# Side-Chain Swaps on a Minibinder for a Pentatricopeptide Repeat-Containing Protein

The target is a pentatricopeptide repeat-containing protein from the 50 kb inversion clade, possibly one domain of it.

Target sequence: MHGLGSGASIITFLKACKSSEQLKQVHASIIYRGLEQDQFLISLFIPLSHTLSTLSYTSSVFLRVLTPSTFLWNTLIKSHCHNNCFSQTLTVFARMKAHGVLPDTFTYPSVIKAYCTTCMLRKGKSLHGSAFRCGVHRDLYVATSLVNMYGKFEHIADARRVFDGMSKRSVVS

Starting binder sequence: MTLSEILFRLLQRPDASREEVEKKFEAAKTDGSFSEEELAMMEFVLDYMDDISPGLRAVMERELKK

Predicted starting complex, target first:
Amino acid sequence: MHGLGSGASIITFLKACKSSEQLKQVHASIIYRGLEQDQFLISLFIPLSHTLSTLSYTSSVFLRVLTPSTFLWNTLIKSHCHNNCFSQTLTVFARMKAHGVLPDTFTYPSVIKAYCTTCMLRKGKSLHGSAFRCGVHRDLYVATSLVNMYGKFEHIADARRVFDGMSKRSVVS
Amino acid sequence: MTLSEILFRLLQRPDASREEVEKKFEAAKTDGSFSEEELAMMEFVLDYMDDISPGLRAVMERELKK
């Protein structure tokens, strides 16, 4: 008898989830259907898991993905940051780098916010240097995040320098 | 290419234009429409995902209003 999950999509189950117990049943269904490596499906699961369950459980689901894409790393980072879990945001960022996955324009705004909110100016300045070396420092969203960070730390000259660079870089090769 | 595969790729593209998204979505339709599961997928993405390009957001919102 194969009555569980029969005829219903995983998306339907996700939309109906209201508790951590239901969420764990959906995850079990994902595993049963052989979909544990479907990174799009996992990227939908992560934000919901953060809402209904714990950081630990969400991390355990992510860790089952064998070669997480940059997108999936960014999904986890953004989910932690959105839920104000800033030290965990930074921990995931460090792990992302340790796995040799390069940050991109979607990574930096969340990490910048985490350093900004935890009052870690030196780390934020180091991240600005990293963005420069990777060639993403002039991306509109990255630059905006840097302006906000320097403004909050009252480093007005640095904020203005980044802001002025945004207007001069409307065409980038 | 399935809608799921298309969405996965487009969510990684901050510069995806509305025209590119429309072209890919039309190619993914079966009999000129999306299934209820595919529309639910779009709803879930709009509700829970940040950093959706303006083109992708606009096309998904239009599909859901039909």

Nobody has made or tested any of these binders; the structures and the binding outcomes alike are computed predictions.

## Variant 1: Glu37Gln

This swap, in the binder's helix 3, removed a negative charge while keeping nearly the same size and shape. The starting design had no reliably modelled position on the target, so what Glu37 touched could not be read.

Against the starting design, the Glu37Gln variant was predicted to lose on affinity, and the start remained the current lead. The new complex was no more reliably placed, so the contacts offered no explanation. Losing the charge may have mattered.

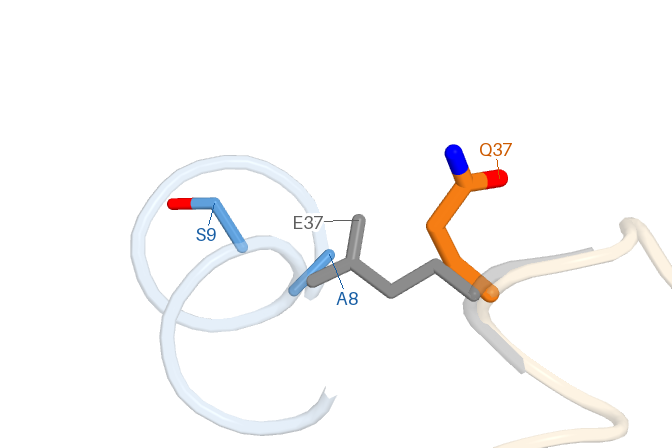
Glu37Gln in close-up, with the old side chain in gray, the new one in orange and the target's Ala8 and Ser9 in blue. In every panel, a dashed line is a polar contact in that particular model; the text goes by what most predictions agree on, which may be fewer bonds.

## Variant 2: Leu11Val

Leu11 sits in the binder's helix 1. Valine is also greasy, but shorter and branched closer to the backbone. The old residue's contacts were again unreadable.

Predicted affinity after Leu11Val stood below that of the current lead, which was kept. Val11 had no trustworthy placement either. The altered side-chain shape may have been the problem, though no contact confirmed it.

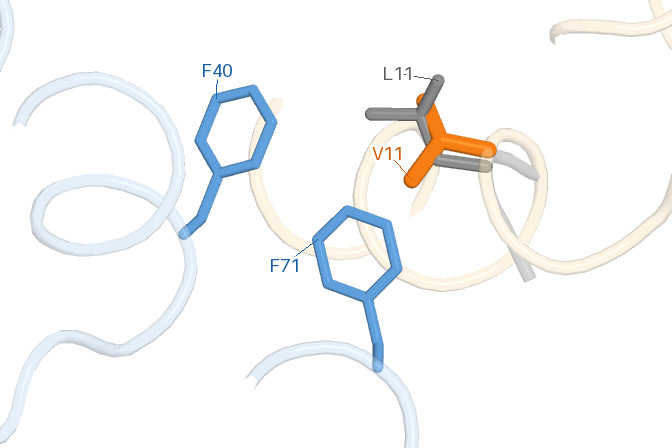
Leu11Val in close-up, beside the target's Phe40 and Phe71.

## Variant 3: Phe44Thr

At position 44 in helix 3, a large aromatic side chain gave way to a small one carrying a hydroxyl. Phe44's partners on the target could not yet be named.

I'd call Phe44Thr a predicted loser for binding the target, so the current lead stood. The modelled position of Thr44 was also unreliable. A plausible reason is that threonine offers much less greasy surface.

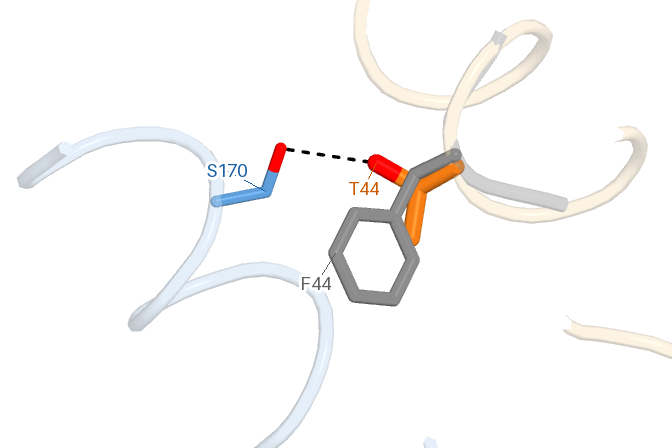
Phe44Thr in close-up, with the old binder laid onto the new pose and the target's Ser170 drawn.

## Variant 4: Phe44Tyr/Asp51Glu

Two swaps came together. Phe44Tyr added a hydroxyl to the aromatic ring in helix 3, and Asp51Glu lengthened an acidic side chain in a loop. Neither old residue had readable contacts.

Against the current lead, the Phe44Tyr/Asp51Glu variant was predicted to tie on affinity, and it was not carried forward. Its contacts, though, could be read. Binder Tyr44 lay against the target's Leu14, Lys15 and Leu44, with a hydrogen bond to the backbone of that Leu44. Glu51 rested on the target's Lys78 and Phe106 and formed a salt bridge with Lys78, as opposite charges can. The tie can't be divided between the two swaps.

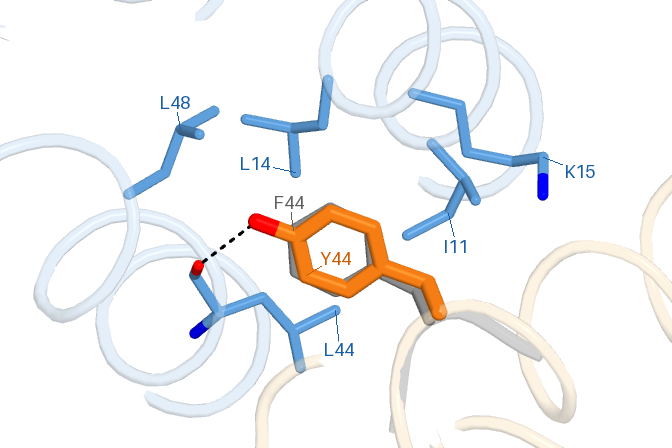
Phe44Tyr in close-up, near the target's Ile11, Leu14, Lys15, Leu44 and Leu48.

## Variant 5: Leu11Ile

Position 11 in helix 1 was changed again, this time to a residue of the same size and greasiness as leucine but with a different branching pattern. The contacts of Leu11 in the lead were still unreadable.

Predicted affinity after Leu11Ile stood below that of the current lead, which stayed in place. Ile11 had no dependable placement. Since bulk was unchanged, side-chain shape is the likelier issue, but that is an inference without contacts behind it.

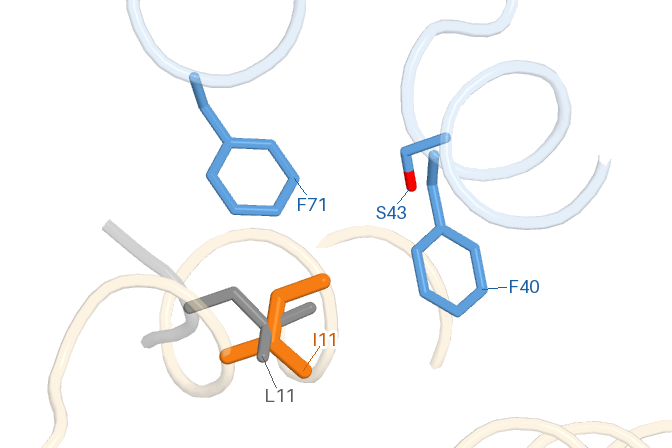
Leu11Ile in close-up, with the target's Phe40, Ser43 and Phe71.

## Variant 6: Glu5Gln

This swap, near the start of helix 1, neutralized an acidic side chain and left its size almost unchanged. What Glu5 did at the interface was unknown.

I'd call Glu5Gln a predicted winner for binding the target, and it became the current lead. Yet Gln5 held no lasting contact with the target, so its own contacts don't explain the gain. Any benefit from removing the charge would have to be indirect.

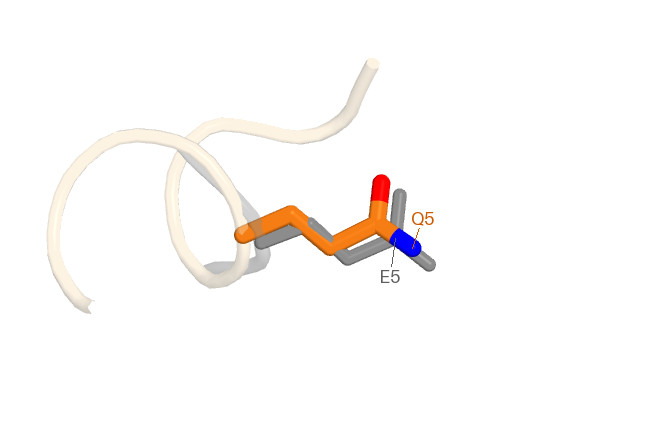
Glu5Gln in close-up, where no target residue is close enough to be drawn.

## Variant 7: Met49His

Met49 lies in the loop after helix 3. In the current lead it touched the target's Leu44 and Phe71. The swap replaced a flexible, greasy chain with a polar aromatic ring.

Against the current lead, the Met49His variant was predicted to win on affinity, and it took over as lead. His49 stayed against Phe71, gave up Leu44 and gained a hydrogen bond to the backbone of the target's Ser43. Next door, binder Tyr48 now touched the target's Pro47. Histidine may suit this spot because it is both aromatic and polar.

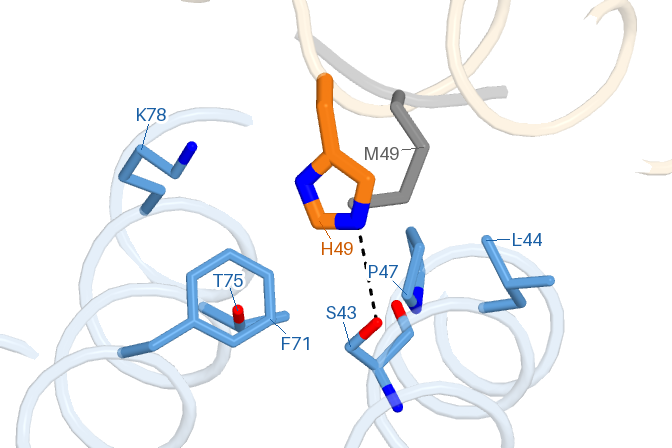
Met49His in close-up, around the target's Ser43, Leu44, Pro47, Phe71, Thr75 and Lys78.

## Variant 8: Gln12Ile

In helix 1, Gln12 rested against the target's Phe71. The swap traded its polar amide for a branched, greasy side chain.

Predicted affinity after Gln12Ile stood far below that of the current lead, which was retained. The model no longer placed the complex reliably, so no replacement contacts could be read. The loss of polarity may have hurt, but the model doesn't show how.

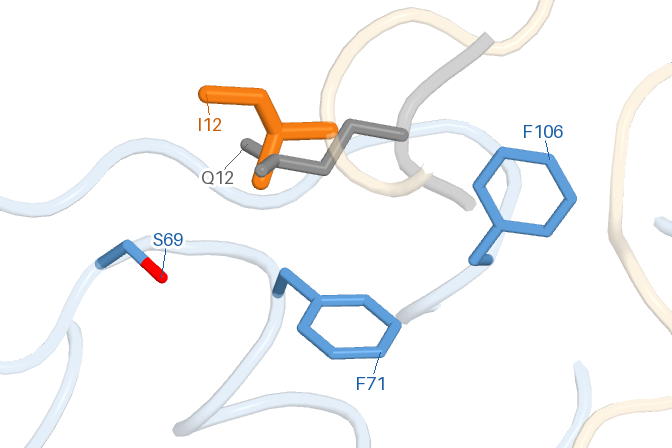
Gln12Ile in close-up, with the target's Ser69, Phe71 and Phe106.

## Variant 9: Leu11Lys

With the lead's pose now readable, Leu11 could be seen touching the target's Phe40 and Phe71. This swap put a long, positively charged side chain there.

I'd call Leu11Lys a heavy predicted loser for binding the target, and the lead was unchanged. Lys11 had no reliable placement. A charge next to two greasy aromatic rings is a likely reason.

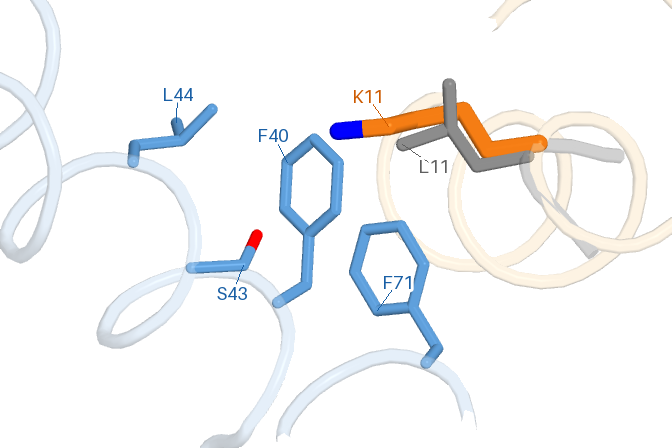
Leu11Lys in close-up, beside the target's Phe40, Ser43, Leu44 and Phe71.

## Variant 10: Phe8His/Tyr48Phe

Two swaps arrived together. In helix 1, Phe8 touched the target's Gln39, Phe40 and Phe71, and histidine made that ring smaller and more polar. In helix 3, Tyr48 touched Pro47, and phenylalanine removed its hydroxyl.

Against the current lead, the Phe8His/Tyr48Phe variant was predicted to win on affinity, and both swaps were carried forward. His8 kept Phe40 and Phe71 but let go of Gln39. Phe48 kept Pro47 and added the target's Leu48. A greasier residue 48 fits those neighbors, but the pair was never split, so neither swap can claim the gain.

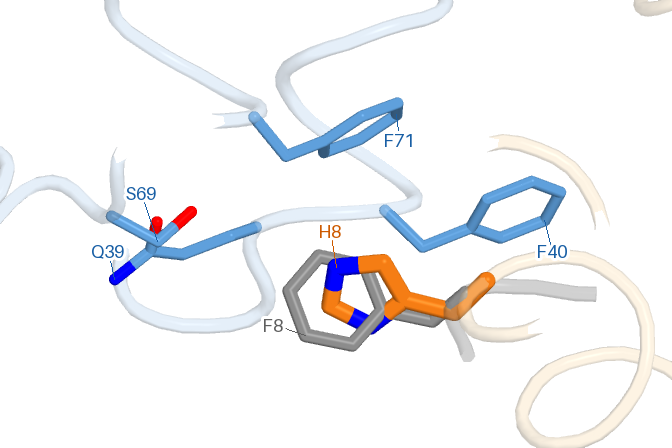
Phe8His in close-up, near the target's Gln39, Phe40, Ser69 and Phe71.

## Variant 11: His49Gln

In the current lead, loop residue His49 rested on the target's Phe71. Glutamine kept a polar group there but had no ring.

Predicted affinity after His49Gln stood far below that of the current lead, so His49 stayed. Gln49 lost Phe71 and made only marginal contact with Ser43. Losing the aromatic surface probably accounts for at least part of the drop.

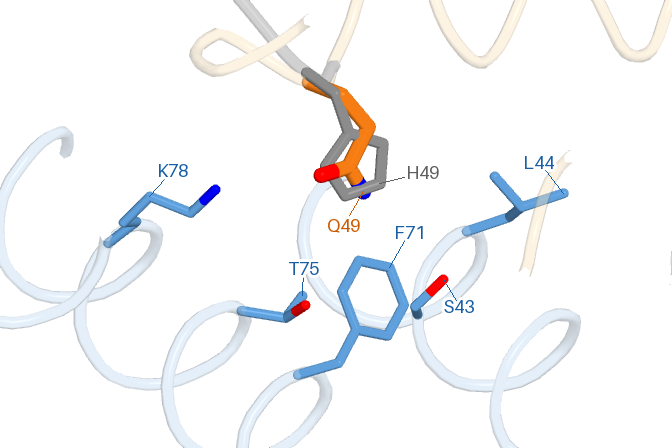
His49Gln in close-up, with the target's Ser43, Leu44, Phe71, Thr75 and Lys78.

## Variant 12: Phe44Tyr

Here the tyrosine swap was made alone, on the newer lead. Binder Phe44 touched the target's Leu14, Lys15 and Leu44.

I'd call Phe44Tyr a predicted loser for binding the target, and Phe44 was kept. Tyr44 held all three contacts and added a hydrogen bond to the backbone of the target's Leu44. Nearby, binder Ala40 gained Lys15 while Phe48 lost the target's Leu48. The extra hydrogen bond evidently did not pay its way in the prediction, perhaps because a hydroxyl is costly to bury among greasy side chains.

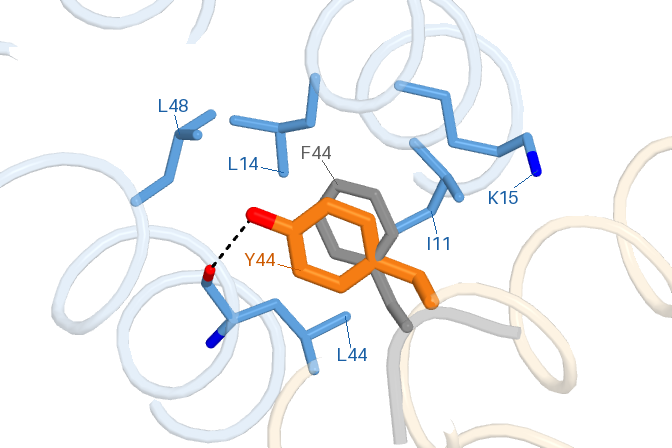
Phe44Tyr in close-up on the newer lead, with the target's Ile11, Leu14, Lys15, Leu44 and Leu48.

## Variant 13: Met42Ile

Met42 is in helix 3 but had no lasting contact with the target. The swap exchanged a flexible greasy chain for a stiffer, branched one.

Against the current lead, the Met42Ile variant was predicted to tie on affinity, and it was not adopted. Ile42 also made no steady contact, which fits a neutral result. Binder Phe44 picked up the target's Leu48, without a visible benefit.

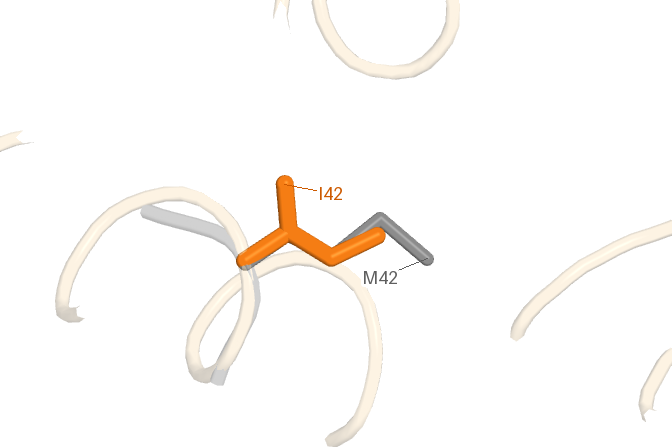
Met42Ile in close-up, where no target residue is close enough to be drawn.

## Variant 14: His8Leu

His8, in helix 1, lay against the target's Phe40 and Phe71. Leucine is greasier but has no aromatic ring.

Predicted affinity after His8Leu stood below that of the current lead, and His8 remained. Leu8 touched the same two phenylalanines, so the contact list alone doesn't explain the loss. The missing ring may matter beside two aromatic partners.

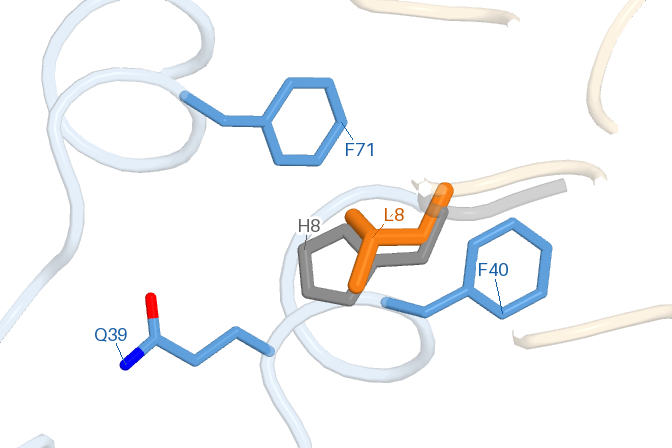
His8Leu in close-up, beside the target's Gln39, Phe40 and Phe71.

## Variant 15: Met41Ser

Met41, in helix 3, touched the target's Ile11 and Phe40. Serine is much smaller and polar.

I'd call Met41Ser a heavy predicted loser for binding the target, and Met41 stayed. Ser41 still reached Phe40 but lost Ile11. Binder Glu43 gained contact with the target's Lys15, which did not make up the difference. The likely reason is the loss of greasy bulk.

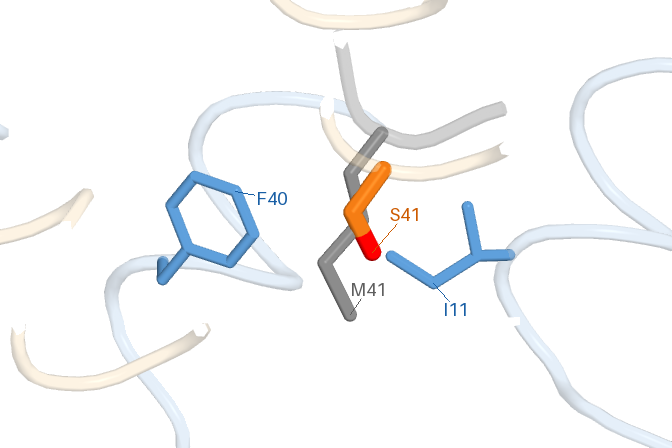
Met41Ser in close-up, with the target's Ile11 and Phe40.

## Variant 16: Ser4Val/His49Tyr

Two swaps were combined. In helix 1, Ser4 touched the target's Phe40, and valine made it greasier. In the loop, His49 touched Phe71, and tyrosine offered a larger ring with a hydroxyl.

Against the current lead, the Ser4Val/His49Tyr variant was predicted to lose heavily on affinity, so neither swap was kept. Neither new residue was placed reliably. Tyrosine's extra size may have been a problem, but the contacts can't show it, and the blame can't be assigned to one swap.

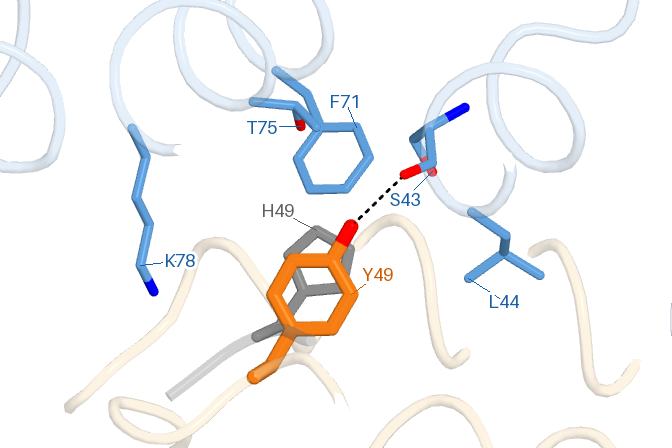
His49Tyr in close-up, around the target's Ser43, Leu44, Phe71, Thr75 and Lys78.

## Variant 17: Phe44Leu

Binder Phe44 still touched the target's Leu14, Lys15 and Leu44. Leucine kept the site greasy but replaced the flat ring with a smaller, branched chain.

Predicted affinity after Phe44Leu stood far above that of the current lead, and the swap was carried forward. Leu44 kept all three contacts and added the target's Ile11. Around it, binder Ala40 gained Lys15, Phe48 gained the target's Leu44, and His49 gained a hydrogen bond to the backbone of Ser43. A compact greasy side chain probably fits better among these largely aliphatic neighbors.

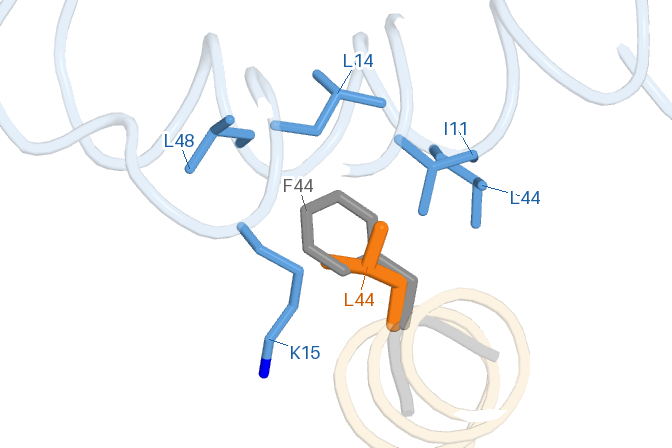
Phe44Leu in close-up, near the target's Ile11, Leu14, Lys15, Leu44 and Leu48.

## The final design

The last variant was the best overall, with predicted affinity far above that of the start. It carries Glu5Gln, Phe8His, Phe44Leu, Tyr48Phe and Met49His.

Final binder sequence: MTLSQILHRLLQRPDASREEVEKKFEAAKTDGSFSEEELAMMELVLDFHDDISPGLRAVMERELKK

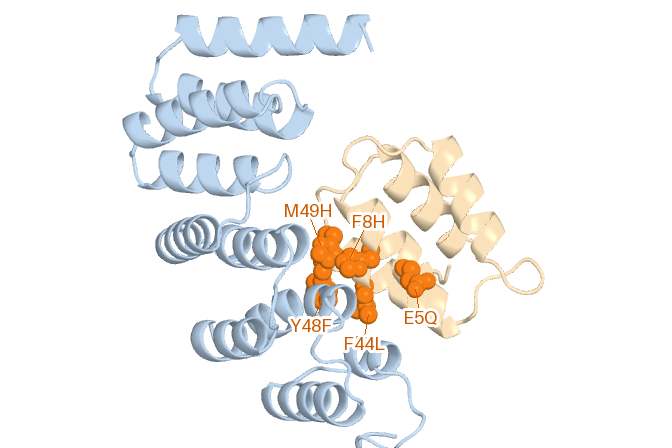
The whole final complex, with the target in pale blue, the binder in pale orange and the side chains that differ from the start as orange spheres.

## What this target wants from a binder

The predictions favor a largely greasy interface with polar groups at selected points.

**Helix 1** faces the target's Phe40 and Phe71. Position 11 favors leucine: valine, isoleucine and lysine all lost, lysine most heavily. Position 8 favors histidine over leucine, while its advantage over phenylalanine was seen only alongside Tyr48Phe. Position 12 favors glutamine over isoleucine.

**Helix 3** meets the target's Ile11, Leu14, Lys15 and Leu44. Position 44 wants a compact greasy chain, with leucine well ahead of phenylalanine. Threonine lost, and tyrosine lost when tested alone. Position 41 needs methionine's bulk rather than serine. Glutamate is favored over glutamine at 37, where the final model shows it hydrogen-bonded to Ser9.

**The loop** favors histidine at 49, touching Phe71 and hydrogen-bonding to Ser43. Methionine was weaker and glutamine much weaker; tyrosine failed only in company with Ser4Val, so its own effect is open. In the final model, Asp51 forms a salt bridge with Lys78, but no variant tested that position alone.

Avoid charge at position 11, lost bulk at 41, and a hydrogen bond bought by adding polarity at 44. Glu5Gln is a reminder that a predicted gain may come without a contact to explain it.